Substitutions in a minibinder against a DUF5069 protein

The target was a DUF5069 domain-containing protein from Opitutaceae.

Target sequence: MKLRRPWDELAGCMWLARFFDKARLHLAGKLGPDFEPFFGHKLATDGTFFAHFELSLEEVLPAVAAANDDDDAFAAWFAQRPASSPARIAAWNEIAYNLGKPGHLMERSYAFAKRRYYKTEDPRLDGVFAGIAWDEGYLDEMPRR

Starting minibinder: MDENETEDEREKRLVLENLVGNALGGELNYTEEEEEAIRSIVRKMSPETKEALLELALKIFRR

The predicted pose of the binder on its target:
């Protein structure tokens, strides 16, 4: 199973491409046991994403099903949501890119994971997006902002 | 605040408080009353719930 990277965009919005991949796999019953318990979970990045854009799975999953494998259709649906203004998308991208870094949301949870799970001194491993990239083998591809 | 708290217990408590705060809307500035409510929620958790949420905290960022 391969998901798009956390910083990949649909409608200019980070996380959305990855969420769309997860959601299609979820609807097909193929997301898998390592991901399914966290899909749309309030405490996960999906939950932070939903809270920022005032979304729920109840409205999002039918839109995913209707778009199927059409990125442009799903991006258009998302861009039409009341809370999906360009300003809120830009604000989300700043929040999401910095999740887990010092002074940002999830700081203590990420530091805990770095200490107890990652156990590496790699300075590039500095937040949630970097952590995903490290796990999935593409940390070298992460844009520096 | 318990003065007999080990460093490990303190780390776990702060992680749990952070998770509860994030679940309540992700605000960075809480009133004293809101902060005490967060602490009270964590303090009243069973040991089993605390362990489940700490395990969740290790996995949440990898999904």
């Amino acid at each position: 199973m391969k998901l798009r990277r956390p910083w990949d965009e649909l409608a200019g919005c980070m996380w959305l491409a990855r969420f769309f991949d997860k959601a299609r796999l979820h609807l097909a019953g193929k997301l898998g046991p390592d991901f399914e318990p966290f899909f749309g979970h309030k405490l996960a990045t999906d939950g932070t994403f939903f809270a920022h854009f005032e979304l729920s799975l109840e409205e999002v999953l039918p839109a995913v099903a209707a778009a199927n494998d059409d990125d442009d259709a799903f991006a258009a649906w998302f861009a039409q949501r009341p809370a999906s203004s360009p300003a809120r998308i830009a604000a989300w991208n700043e929040i999401a890119y910095n999740l887990g870094k010092p002074g940002h949301l999830m700081e203590r949870s990420y530091a805990f994971a770095k200490r107890r799970y990652y156990k590496t001194e790699d300075p590039r491993l500095d937040g949630v997006f970097a952590g995903i990239a490290w796990d999935e083998g593409y940390l070298d591809e992460m844009p520096r902002r | 605040m318990d003065e007999n708290e080990t460093e490990d217990e303190r780390e776990k408590r702060l992680v749990l408080e952070n998770l509860v705060g994030n679940a309540l809307g992700g605000e960075l500035n809480y009133t004293e009353e809101e902060e005490e409510a967060i602490r009270s929620i964590v303090r009243k958790m069973s040991p089993e719930t605390k362990e489940a949420l700490l395990e969740l905290a290790l996995k949440i960022f990898r999904r």

All structures and binding effects described here were predicted by a model, and none was measured in an experiment.

1. The starting minibinder served as the first reference, the running best against which each design was compared. G26P replaced a binder loop glycine that only grazed the target's Leu105. The predicted effect was neutral, and the reference was kept. Proline packed against Leu105, but this small nonpolar contact apparently added little.

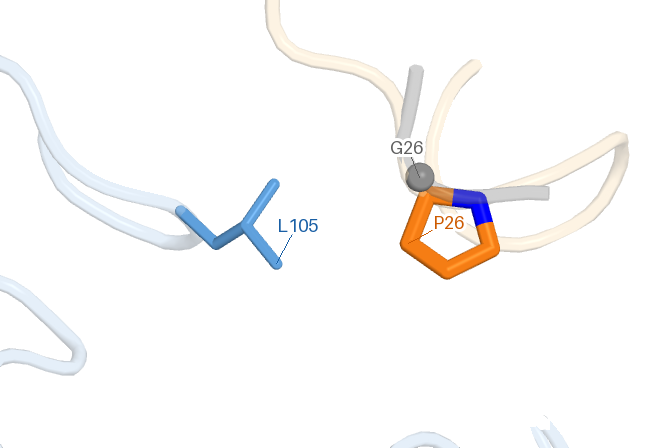
G26P beside target Leu105, with the old residue in gray, the new one in orange and the target in blue. Only one of the repeated predictions is pictured each time, with dashes for its possible hydrogen bonds; a bond that most other predictions lack is treated as absent in the text.

2. E11I and L58A altered the binder's first and third helices together. Glu11 had lain against target Phe112 and Arg115 and formed a salt bridge with Arg116, while Leu58 had rested on Phe112 and Arg116. The design ranked far worse and was discarded. It could not be placed reliably on the target. Loss of the charge pair or of leucine's nonpolar bulk could have been responsible, and the two were not separated.

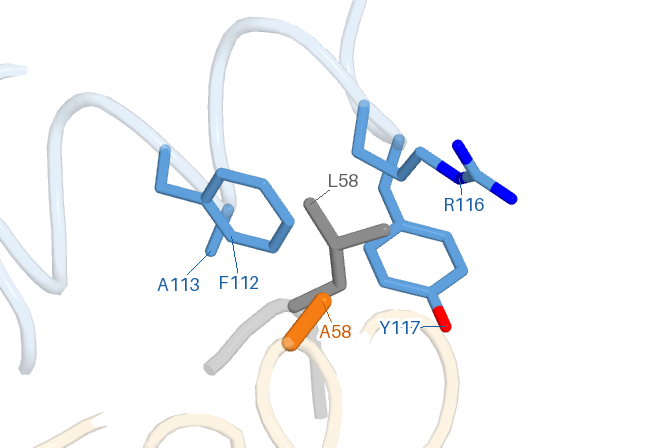
L58A with target Phe112, Ala113, Arg116 and Tyr117.

3. A23D introduced an acid into the first helix, where Ala23 had made a backbone hydrogen bond with target Lys42. The ranking was essentially unchanged, so alanine stayed. Aspartate preserved that bond, added a salt bridge to Lys42 and touched both Lys42 and Leu43. The new pairing may only have repaid the cost of taking water away from the charges.

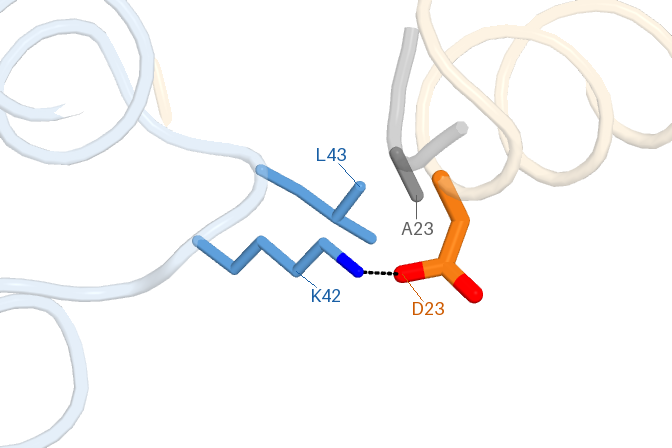
A23D with target Lys42 and Leu43.

4. E11L removed the glutamate that met target Phe112, Arg115 and Arg116, and L56R replaced a third-helix leucine lying on target Phe38. By the model, this design was less likely to bind, and it was set aside. No dependable pose emerged. As in design 2, a nonpolar residue at binder position 11 could not pair with Arg116, although the charge introduced beside Phe38 may also have mattered.

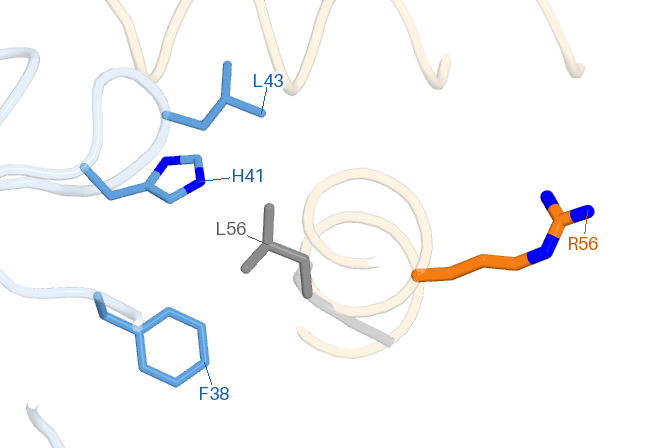
L56R overlaid on the reference pose, with target Phe38, His41 and Leu43.

5. L28R exchanged a binder loop leucine, in marginal contact with target Leu105, for arginine. The substitution was computed to be neutral and was not retained. Arginine found no consistent partner on the target, while binder Ala23 settled against target Lys42. The leucine had probably contributed little in this reference.

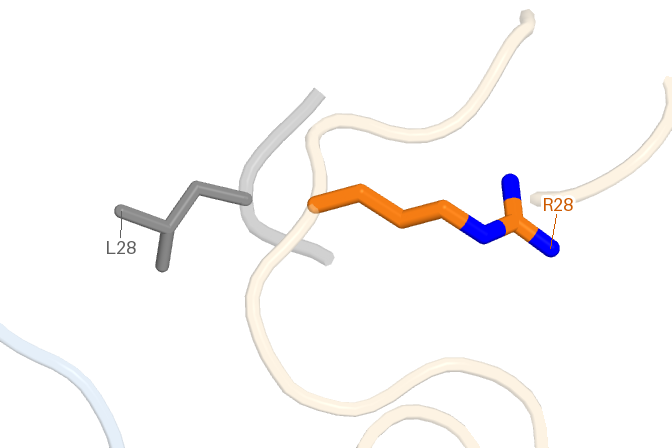
L28R, with the earlier binder overlaid on the new pose and no target residue near enough to be drawn.

6. L54F enlarged a third-helix leucine that had packed against target Phe112. The predicted effect was negative, and leucine remained. The model gave no trustworthy arrangement of the complex, leaving the cause uncertain. Aromatic rings can pack well together, but this site may have lacked room for a larger, more rigid side chain.

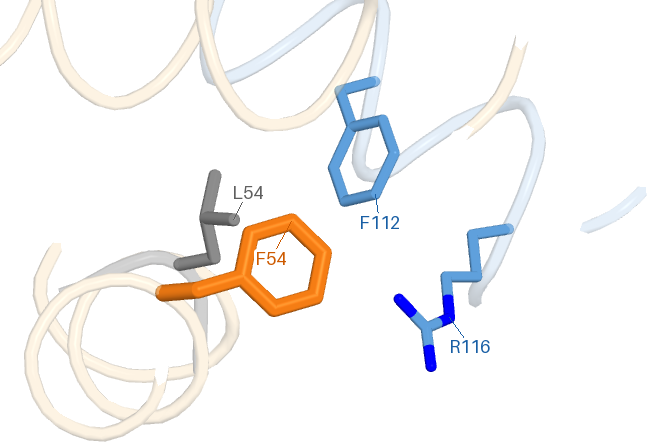
L54F with target Phe112 and Arg116.

7. In the binder's C-terminal tail, R62W replaced an arginine that had lain against target Tyr117 and Tyr118 and formed a salt bridge with Asp135. This design ranked worse than the reference and was dropped. Its contacts could not be assigned with confidence. Tryptophan offers a broad surface but no positive charge, so loss of the pairing with Asp135 was a plausible cause.

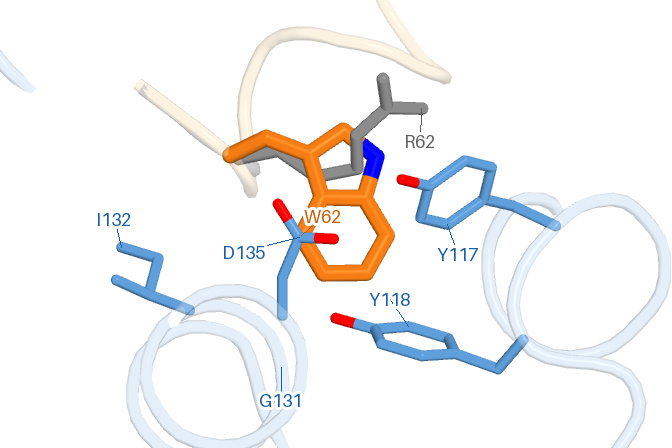
R62W with target Tyr117, Tyr118, Ile132 and Asp135.

8. K12Y removed a first-helix lysine close to the like charge of target Arg116, and L58M changed the leucine resting on target Phe112 and Arg116. The pair was computed to be strongly unfavorable, and neither was kept. No reliable pose was obtained. Both designs that altered binder Leu58 had fallen sharply, suggesting that its branched shape mattered, but each carried another substitution that could have caused the fall.

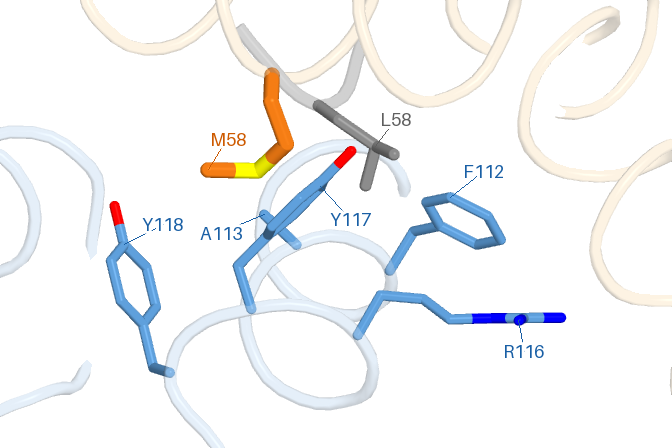
L58M with target Phe112, Ala113, Arg116, Tyr117 and Tyr118.

9. L53I altered a third-helix residue that barely reached target Leu43, and R63K altered the binder's last residue. Arg63 had hydrogen-bonded through its backbone to target Arg18 and Lys22, bonded to the backbone of Asp34, and packed against Asp34, Phe35 and Phe38. The design ranked level with the reference, which stood. Ile53 remained peripheral, and Lys63 kept all of arginine's contacts except the hydrogen bond to Asp34. That bond therefore seemed dispensable, though packing also shifted elsewhere.

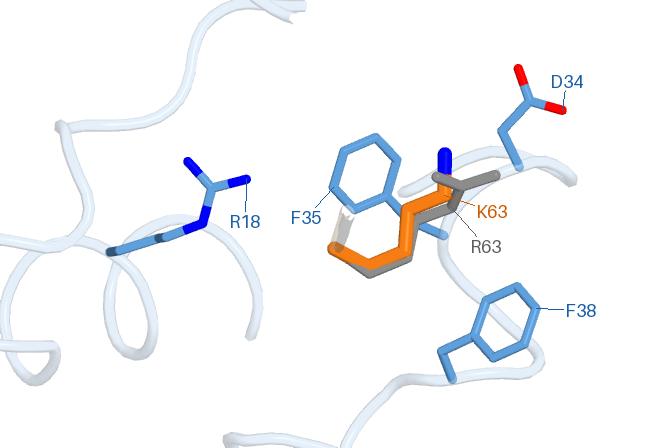
R63K with target Arg18, Asp34, Phe35 and Phe38.

10. K59P placed proline in the third helix, where Lys59 had leaned on target Phe38. The model judged the design less likely to bind, and lysine was retained. Proline still touched Phe38, so the contacts did not explain the decline. Lacking an amide hydrogen and restricting the backbone, it may have disturbed the helix leading into the tail.

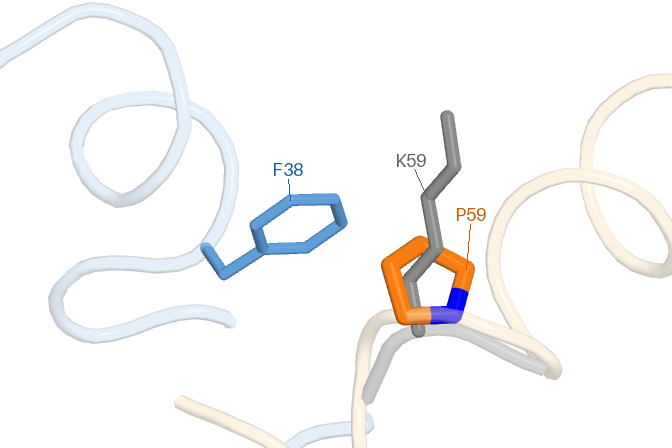
K59P with target Phe38.

11. L54K and K59M changed the third-helix residues that had contacted target Phe112 and Phe38, respectively. Their combined predicted effect was negative, and the reference held. The binder's position on the target was uncertain. Together with L54F, the result was consistent with a preference for leucine beside Phe112, although a cost from the methionine could not be excluded.

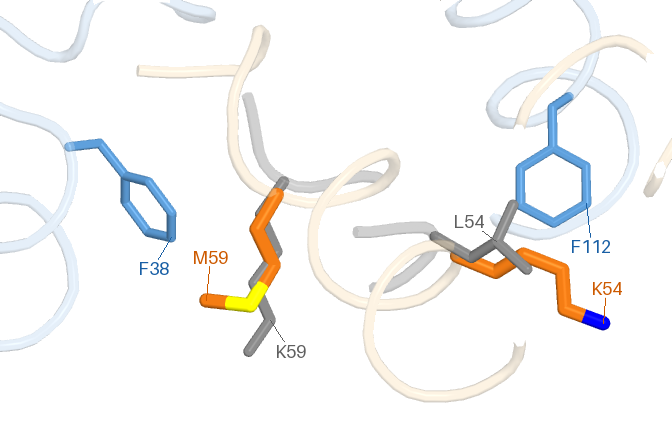
L54K and K59M with target Phe38 and Phe112.

12. V15Q replaced a first-helix valine lying against target Ser109 and Phe112, while L56Y replaced the leucine on target Phe38. By the model, the design was about as likely to bind as the reference, and it was not adopted. Gln15 hydrogen-bonded to Ser109 and still met Phe112. Tyr56 kept Phe38 and reached target His41 with both packing and a hydrogen bond. Elsewhere, some contacts appeared, but binder Glu11 and Leu14 lost packing on target Phe112 and Arg108, so gains and losses may have cancelled.

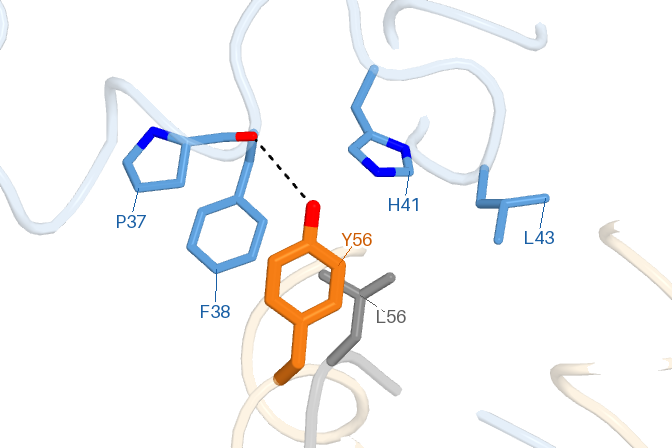
L56Y with target Pro37, Phe38, His41 and Leu43.

13. R63I put a branched hydrocarbon in place of the terminal arginine, which had contacted target Asp34, Phe35 and Phe38 while its backbone bonded to Arg18 and Lys22. The substitution was computed to be favorable, and this design became the reference. Ile63 kept the backbone bonds and the packing on both phenylalanines but gave up Asp34. Binder Leu28 also settled onto target Leu105, while binder Arg62 left target Tyr118. Since lysine had brought no gain in design 9, the aromatic patch probably suited a compact nonpolar side chain better than a long cationic one.

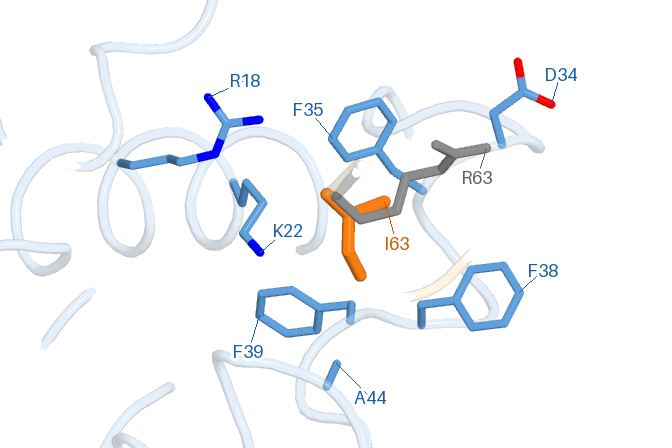
R63I with target Arg18, Lys22, Asp34, Phe35, Phe38 and Ala44.

14. R62I made the same exchange one position earlier. In the new reference, Arg62 had packed against and hydrogen-bonded to target Tyr117 and paired with Asp135. The design ranked worse, so arginine stayed. Isoleucine still touched Tyr117 but made neither polar interaction, and a new backbone hydrogen bond from binder Phe61 to target Tyr118 evidently did not compensate. With tryptophan also disfavored, this position appeared to depend on arginine's charged, hydrogen-bonding tip.

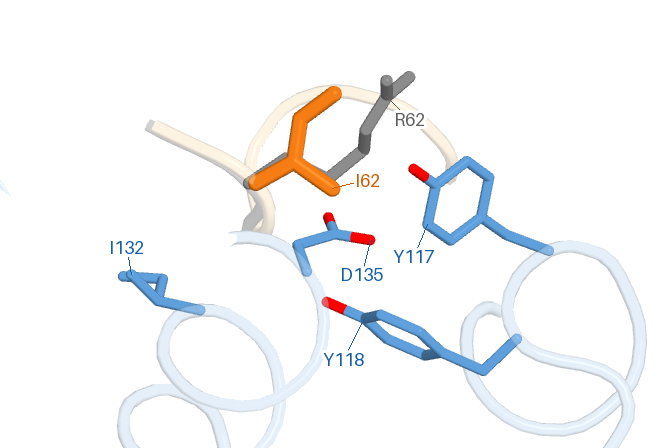
R62I with target Tyr117, Tyr118, Ile132 and Asp135.

15. L14Q and N18E changed residues one turn apart on the first helix. Both had packed against target Arg108, and Asn18 had also hydrogen-bonded to the side chain and backbone of Ser109. By the model, the design was far more likely to bind, and both substitutions joined R63I in the reference. Gln14 added a hydrogen bond to Arg108. Glu18 bonded to the backbone of target Glu107, Arg108 and Ser109 and to the Ser109 side chain, and it packed against Met106 and Arg108. Backbone NH groups at the start of a helix lack partners within it, so a carboxylate capping this target helix offered a likely explanation, though this design alone could not apportion the credit.

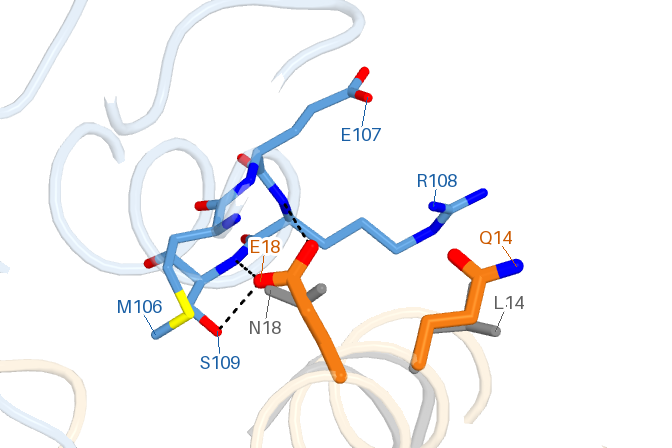
N18E and L14Q with target Met106, Glu107, Arg108 and Ser109.

16. Q14L restored the original leucine in place of the glutamine that had touched and hydrogen-bonded to target Arg108. The predicted effect was negligible, and the reference kept Gln14. Leucine packed on Arg108 without the hydrogen bond. Because the advantage survived this reversal, N18E appeared to account for most of the preceding gain.

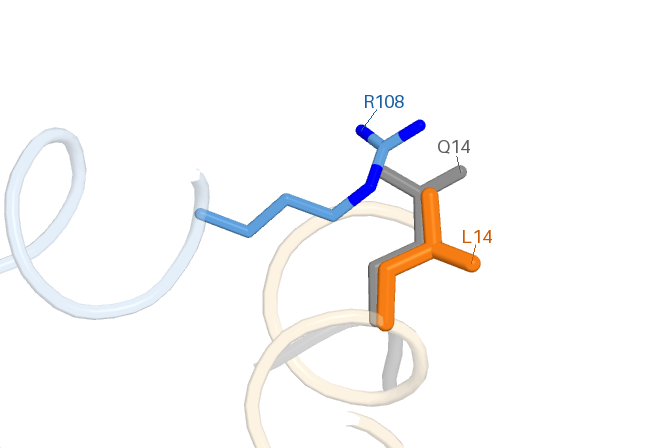
Q14L with target Arg108.

17. E18H replaced the glutamate that had engaged the target from Met106 through Ser109. The design ranked far worse, and Glu18 was retained. Histidine touched only Met106 and made none of the hydrogen bonds, while binder Asn22, Leu28 and Ala57 also lost packing contacts. The advantage of glutamate over both asparagine and histidine supported the inference that this site favored a negatively charged acceptor able to reach the target backbone.

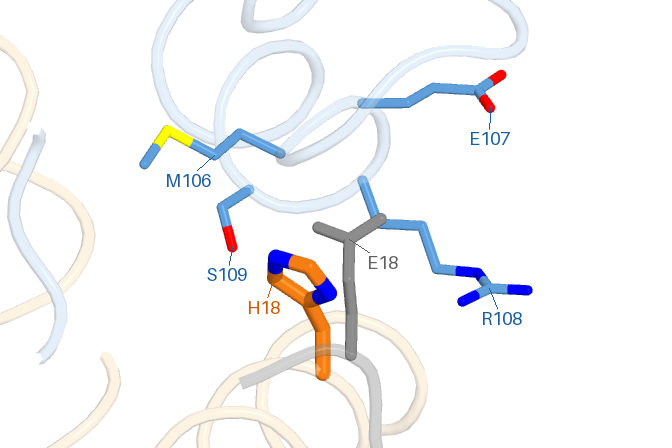
E18H with target Met106, Glu107, Arg108 and Ser109.

18. F61V shrank a residue at the end of the third helix, where phenylalanine had contacted target Met106, Ser109, Tyr110, Ala113 and Val128. The predicted effect was positive, and the design became the reference. Valine kept only Ser109 and Val128. Elsewhere, binder Asp8 gained a salt bridge with target Arg115, and some packing was lost. The contacts did not readily explain the improvement, but the ring may have been crowded, with valine allowing the binder to sit more comfortably.

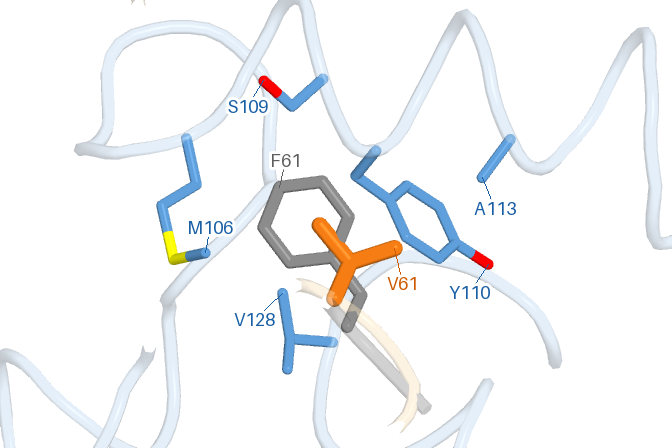
F61V with target Met106, Ser109, Tyr110, Ala113 and Val128.

Design 18 was the best overall. Carrying L14Q, N18E, F61V and R63I, it ranked far better than the starting minibinder, and its interface was predicted with confidence.

Final sequence: MDENETEDEREKRQVLEELVGNALGGELNYTEEEEEAIRSIVRKMSPETKEALLELALKIVRI

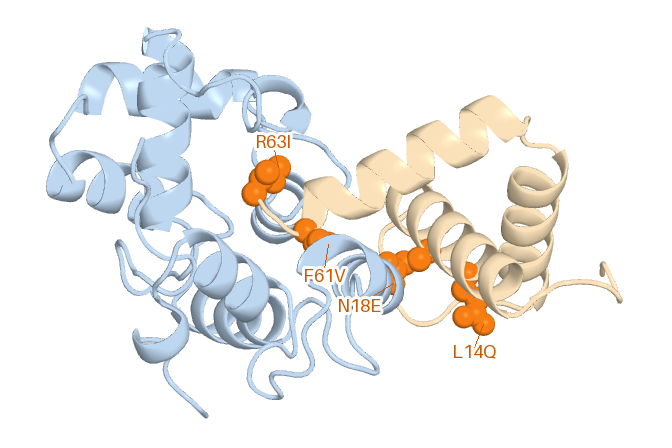
The whole final complex, with the target in pale blue, the binder in pale orange and the side chains that differ from the start as orange spheres.

The predictions most clearly favored glutamate at binder position 18, facing the target backbone from Glu107 to Ser109. In the tail, they favored arginine at 62 for target Tyr117 and Asp135, followed by isoleucine at 63, with its side chain on Phe35 and Phe38 and its backbone bonded to Arg18 and Lys22. At binder position 61, the smaller valine was preferred to phenylalanine. The results also supported keeping binder Leu54 against target Phe112. The case for binder Leu58 on the same ring, and for Glu11 opposite target Arg115 and Arg116, was less direct because it came from paired substitutions.

The model disfavored histidine at binder position 18, phenylalanine at 54, proline at 59 and hydrophobic replacements at 62, as well as every pair that altered Glu11 or Leu58. Positions 14, 23, 26 and 28 tolerated the substitutions tried without benefiting from them. Additional contacts alone were a poor guide to predicted binding, which seemed to respond more to charges with well-placed partners and to nonpolar side chains of suitable size.